The target is an antibiotic biosynthesis monooxygenase from Pseudomonadota.

Target sequence: MIAVIATITLREHSRDAFLQRMKQLVPLVLEEEGCIEYGPYIDIDAPAGKFDQDANSVIMIERWESEAHLQAHSVAAHMQAYRQDVACWVVSVSLRVLEQA

Starting antibody Fv, numbered sequentially along each chain: VH: QVQLVQSGAEVKKPGSSVKVSCKASGGTISRYPVSWVRQAPGQGLEWMGWILPVYGFENYAQKFQGRVIITADESSNTAYMELNSLKSEDTAVYYCAKRVYNDYSSSSSSSSRRTYIWGQGTMVTVSS VL: DIVLTQTPLSLPVSLGDQASISCRSSQSAELSNGVNYLHWYLQKPGQSPKLLIYKASNRASGVPDRFSGSGSGTDFTLKISRVEAEDLGVYFCSQLTESYQITFGAGTKLELK

Nothing here was measured at the bench: the structures and all changes in binding are computed.

## Mutant 1: heavy Y32R

Predicted binding is improved by heavy Y32R, in CDR-H1, and this becomes the working design. The tyrosine lay against target Leu30 and hydrogen-bonded to the backbone of Cys35 and Ile36. Arginine keeps the Leu30 and Cys35 contacts but drops Ile36, while heavy Tyr101 and Arg113 stop packing against target Glu65. These losses do not explain the gain, though a positive charge may suit this glutamate-rich surface.

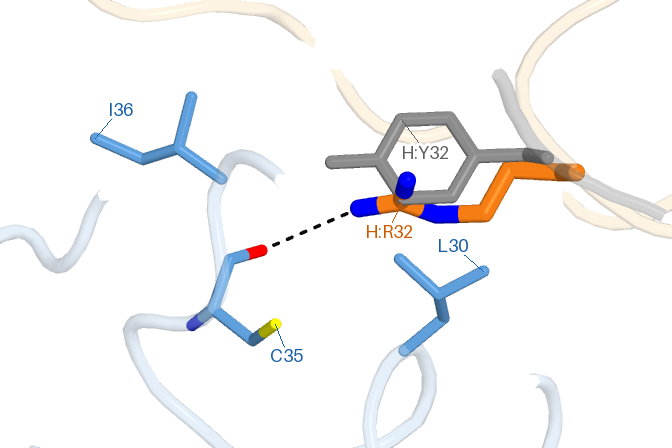
Heavy Y32R near target Leu30, Cys35 and Ile36, with the old side chain gray, the new one orange and the target's residues blue. Only one of the repeated predictions is pictured each time, with dashes for its possible hydrogen bonds; the text follows the consensus of the predictions, so the two can differ.

## Mutant 2: heavy Y55D

Heavy Y55D, in CDR-H2, greatly reduces predicted binding and is dropped. The tyrosine covered target Val26 and the stretch from Tyr38 to Tyr41. With aspartate, the complex cannot be modelled reliably. A short, charged side chain is probably a poor substitute for a ring on this largely nonpolar patch.

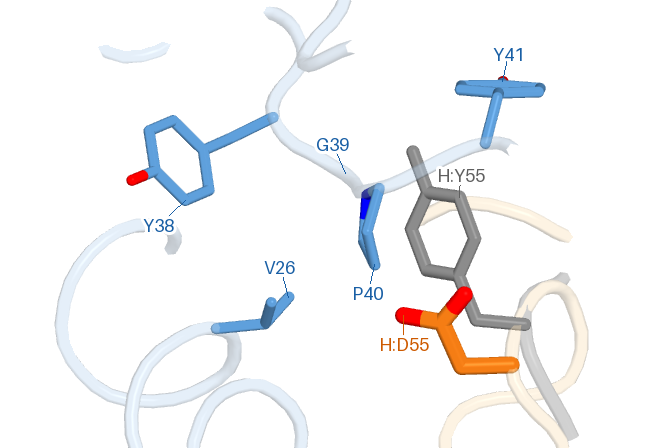
Heavy Y55D with target Val26, Tyr38, Gly39, Pro40 and Tyr41.

## Mutant 3: heavy R31Y/light L96R

With heavy R31Y/light L96R, predicted binding is sharply reduced, so neither mutation is kept. Heavy Arg31 in CDR-H1 formed a salt bridge with target Glu37, and light Leu96 in CDR-L3 rested against target Leu28 and Glu31. The mutant has no dependable placement on the target. Losing the salt bridge, forcing a charge against a leucine, or both could be responsible.

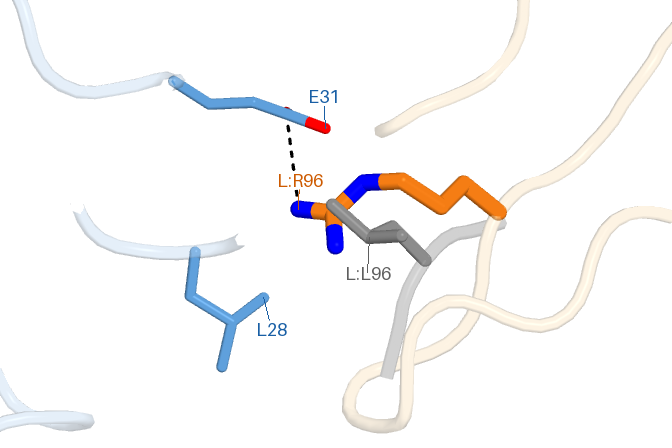
Light L96R with target Leu28 and Glu31.

## Mutant 4: heavy R99D

Heavy R99D, in CDR-H3, reduces predicted binding and is set aside. The arginine made a salt bridge with target Glu31 and a hydrogen bond to the Leu30 backbone. Aspartate instead puts a negative charge beside Glu31, and heavy Arg114 loses its salt bridge to target Glu33. Repulsion probably outweighs the gains elsewhere, which include a salt bridge from heavy Asp103 to target Arg63.

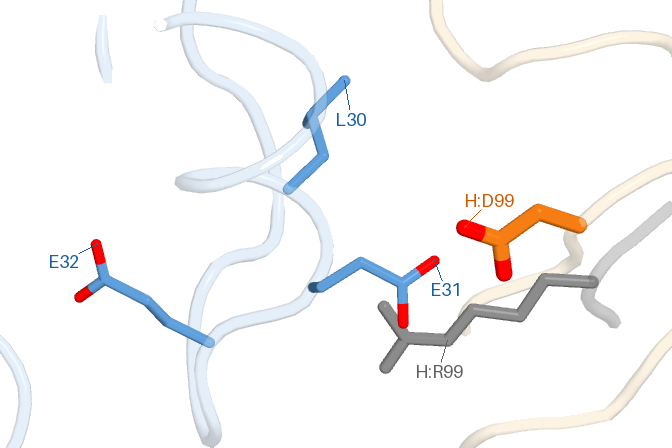
Heavy R99D with target Leu30, Glu31 and Glu32.

## Mutant 5: heavy R114L

Heavy R114L, also in CDR-H3, improves predicted binding and joins the working design. A salt bridge to target Glu33 disappears, and leucine only grazes target Leu30 and Glu31. Nearby, heavy Arg32 takes over from heavy Arg99 in bonding to the Leu30 backbone, and heavy Tyr116 loses its hydrogen bond to Glu31. Heavy Phe57 gains contact with target Met22, and heavy Arg113 packs against target Glu65 again. The benefit may come from this resettling more than from leucine's own contacts.

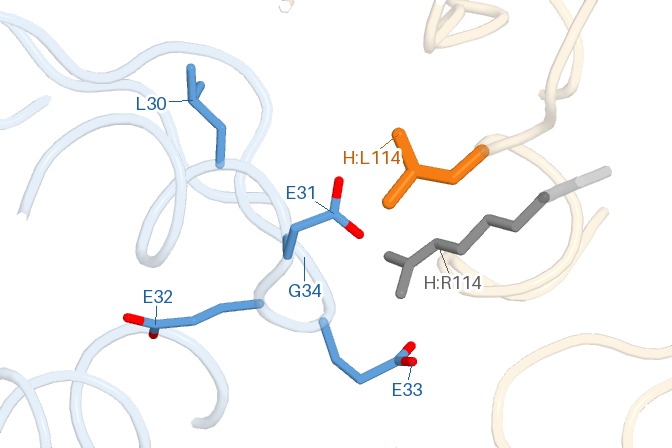
Heavy R114L beside the target stretch from Leu30 to Gly34.

## Mutant 6: heavy W50E

For heavy W50E, in CDR-H2, predicted binding is reduced, and the tryptophan stays. Its ring lay against target Pro27, which glutamate hardly reaches. Light Tyr100 also loses its packing and hydrogen bond with target Glu31. Aromatic rings pair well with proline, and this one may also help hold the neighboring interface in place.

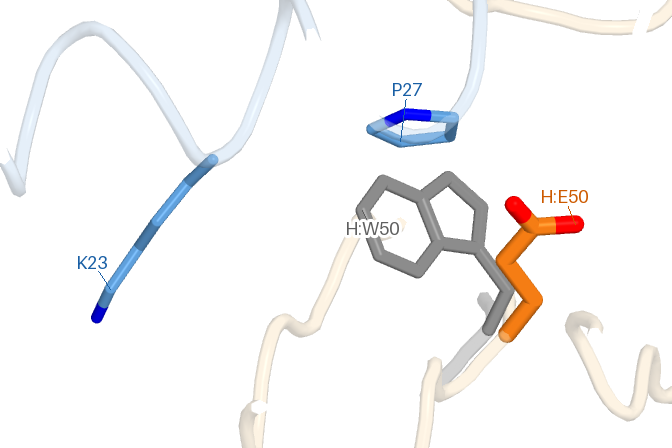
Heavy W50E with target Lys23 and Pro27.

## Mutant 7: heavy Y55R/light Y100H

The pair heavy Y55R/light Y100H leaves predicted binding greatly reduced and is discarded. Heavy Tyr55 covered target Val26, Gly39, Pro40 and Tyr41, while light Tyr100 in CDR-L3 touched target Pro27 and hydrogen-bonded to Glu31. No reliable binding arrangement emerges for the mutant. A charge at heavy 55 again looks unsuitable, although the histidine may share the blame.

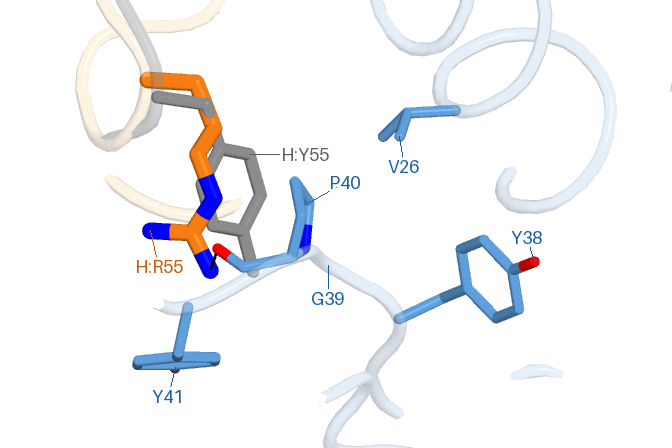
Heavy Y55R with target Val26, Tyr38, Gly39, Pro40 and Tyr41.

## Mutant 8: heavy R113H

Predicted binding is reduced with heavy R113H, in CDR-H3, so the working design keeps arginine. That side chain lay along target Glu65 and formed a salt bridge with it, whereas histidine offers only a hydrogen bond. Being shorter and mostly neutral, it is probably a weaker partner for the carboxylate.

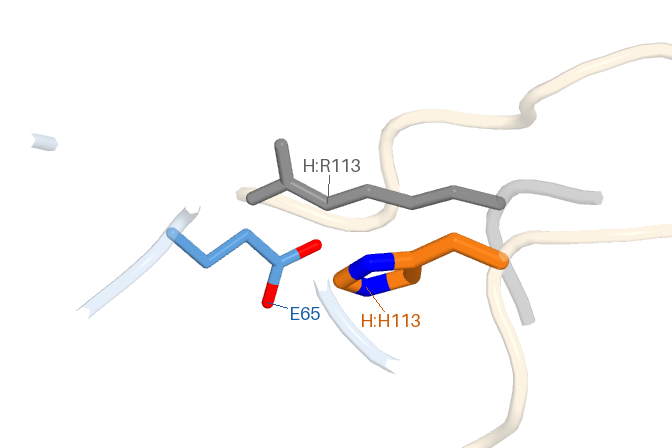
Heavy R113H with target Glu65.

## Mutant 9: heavy Y55A/Y101W

Heavy Y55A/Y101W reduces predicted binding and is not carried forward. Alanine makes no lasting contact with the patch around target Pro40 that the tyrosine covered. In CDR-H3, tryptophan keeps the contact with target Ile36 but trades a hydrogen bond to Glu65 for packing, while heavy Arg113 stops packing there. Either mutation could be costly. The drop is milder than in the mutants with a charge at heavy 55, which hints that an empty site is better tolerated.

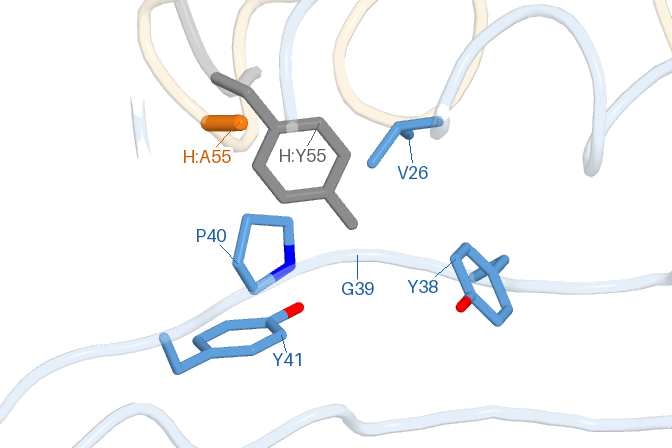
Heavy Y55A with target Val26, Tyr38, Gly39, Pro40 and Tyr41.

## Mutant 10: heavy R99T

Heavy R99T leaves predicted binding essentially unchanged and is not adopted. Threonine replaces the salt bridge to target Glu31 with a hydrogen bond, and heavy Arg31 loses its salt bridge to target Glu37. Together with the aspartate result, this suggests that heavy 99 needs a compatible partner for Glu31, but not necessarily a positive one.

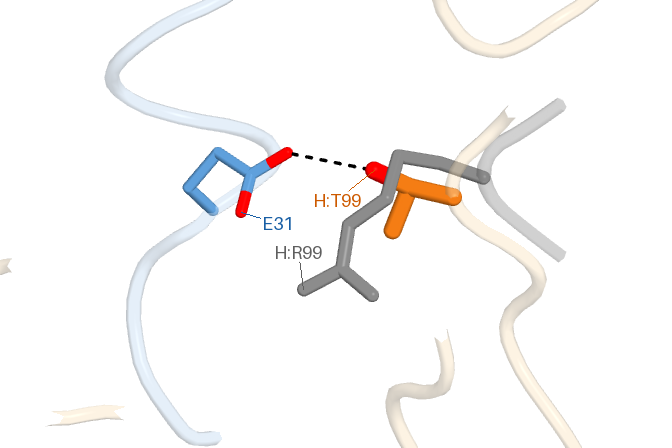
Heavy R99T with target Glu31.

## Mutant 11: heavy F57W/N59W

With heavy F57W/N59W, both in CDR-H2, predicted binding is improved, and the pair enters the working design. Heavy Trp57 touches the same target residues as phenylalanine did: Met22, Lys23, Val26 and Pro40. Heavy Trp59 reaches target Lys23, Gln24 and Pro27, where asparagine had no steady contact. Heavy Tyr55 gives up target Val26 and Tyr41, and heavy Arg113 stops packing against target Glu65. Broader aromatic cover of the helix may explain the gain, but the two mutations cannot be separated here.

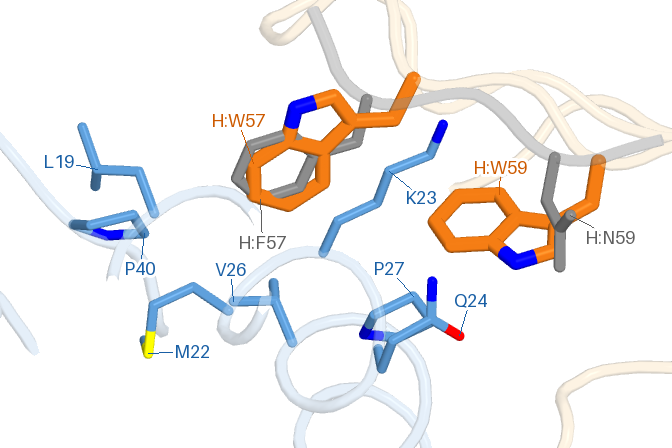
Heavy F57W/N59W with target Leu19, Met22, Lys23, Gln24, Val26, Pro27 and Pro40.

## Mutant 12: heavy W59N/light L96Y

Predicted binding is improved by heavy W59N/light L96Y, which becomes the working design. Restoring asparagine removes the contacts with target Lys23, Gln24 and Pro27, so heavy Trp59 is dispensable in this combination. Light Leu96 had by now no steady contact, and tyrosine reaches target Leu28 and Glu31. A ring may span that gap better, though the reversion could also contribute.

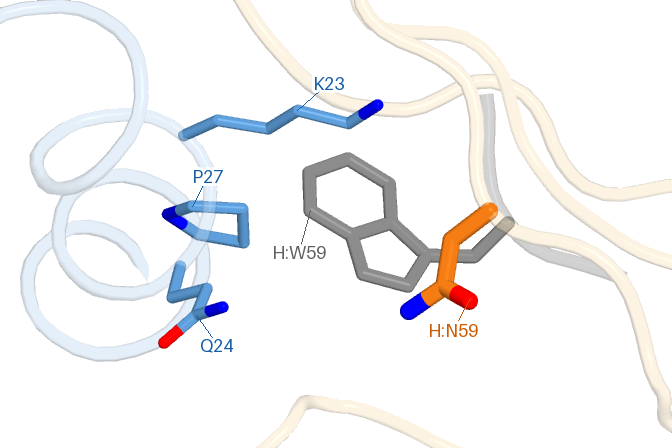
Heavy W59N with target Lys23, Gln24 and Pro27.

## Mutant 13: light L31F/Y37D

Light L31F/Y37D, both in CDR-L1, improves predicted binding and is carried forward. Phenylalanine only brushes target Ala77, as leucine did. Aspartate loses the tyrosine's contact with target Glu31 and makes no stable one of its own. Light Lys55 in CDR-L2 shifts from a salt bridge with target Glu33 to packing against it. The contacts do not account for the improvement, and neither mutation can be credited alone.

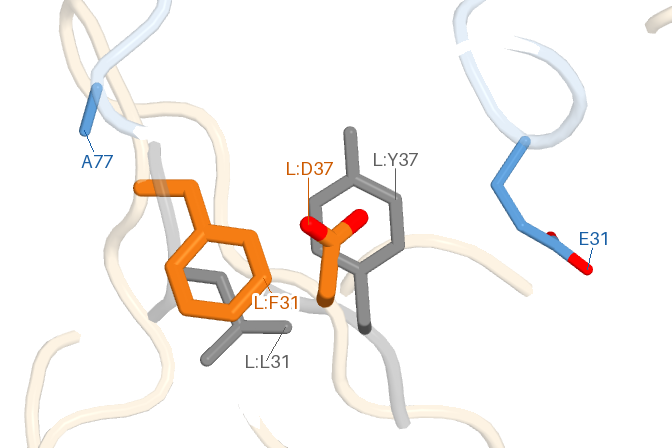
Light L31F/Y37D with target Glu31 and Ala77.

## Mutant 14: heavy S112N/light F31K

Heavy S112N/light F31K makes no appreciable difference to predicted binding, and the working design stands. Asparagine loses the hydrogen bond from heavy Ser112 in CDR-H3 to target Glu33, and lysine loses the faint contact with target Ala77. Light Lys55 also stops packing against Glu33. These contacts appear to contribute little, unless the two mutations offset each other.

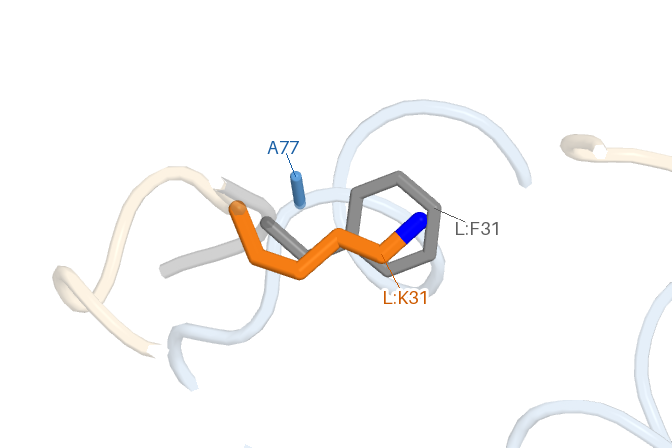
Light F31K with target Ala77.

## Mutant 15: light S32D

With light S32D, in CDR-L1, predicted binding is about the same, so serine is retained. It touched target Ala76, while aspartate touches Ala77 instead. This edge of the interface seems to accept either small polar side chain.

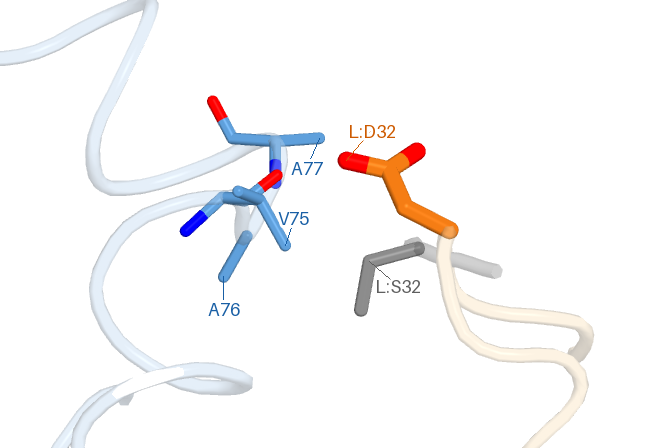
Light S32D with target Val75, Ala76 and Ala77.

## The resulting design

The best design overall is mutant 13, which carries heavy Y32R/F57W/R114L and light L31F/Y37D/L96Y. Its predicted binding is greatly improved over the start, and its interface is modelled with confidence.

Final sequence: VH: QVQLVQSGAEVKKPGSSVKVSCKASGGTISRRPVSWVRQAPGQGLEWMGWILPVYGWENYAQKFQGRVIITADESSNTAYMELNSLKSEDTAVYYCAKRVYNDYSSSSSSSSRLTYIWGQGTMVTVSS VL: DIVLTQTPLSLPVSLGDQASISCRSSQSAEFSNGVNDLHWYLQKPGQSPKLLIYKASNRASGVPDRFSGSGSGTDFTLKISRVEAEDLGVYFCSQYTESYQITFGAGTKLELK

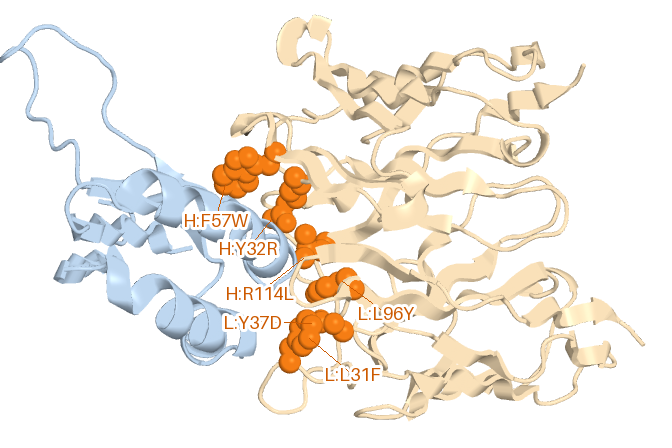
The whole final complex, with the target pale blue, the binder pale orange and the side chains that differ from the start as orange spheres.

## What this target wants

The predictions favor aromatic cover over the target helix from Met22 to Leu28 and the adjacent Pro40. Heavy Trp50 meets target Pro27, heavy Tyr55 meets Pro40, and heavy Trp57 spans Met22, Lys23, Val26 and Pro40. Light Tyr96 and Tyr100 cover target Leu28 and Glu31, with Tyr100 also hydrogen-bonding to the glutamate. Single mutations support the rings at heavy 50 and 55, while the evidence for the others comes from paired changes.

Around the target's acidic residues, the predictions generally favor positive or hydrogen-bonding partners. Arginine at heavy 32 bonds to the backbone of target Leu30 and Cys35, either arginine or threonine at heavy 99 serves Glu31, and heavy Tyr101 engages Ile36 and Glu65. Arginine is preferred to histidine at heavy 113, although it makes no steady contact in the final model. Not every salt bridge is worth keeping: leucine does better than arginine at heavy 114, and the contacts with target Glu33, Ala76 and Ala77 look adaptable.

The changes to avoid, on these predictions, are replacing the rings at heavy 50 or 55 with charged side chains and placing an acid at heavy 99, facing target Glu31.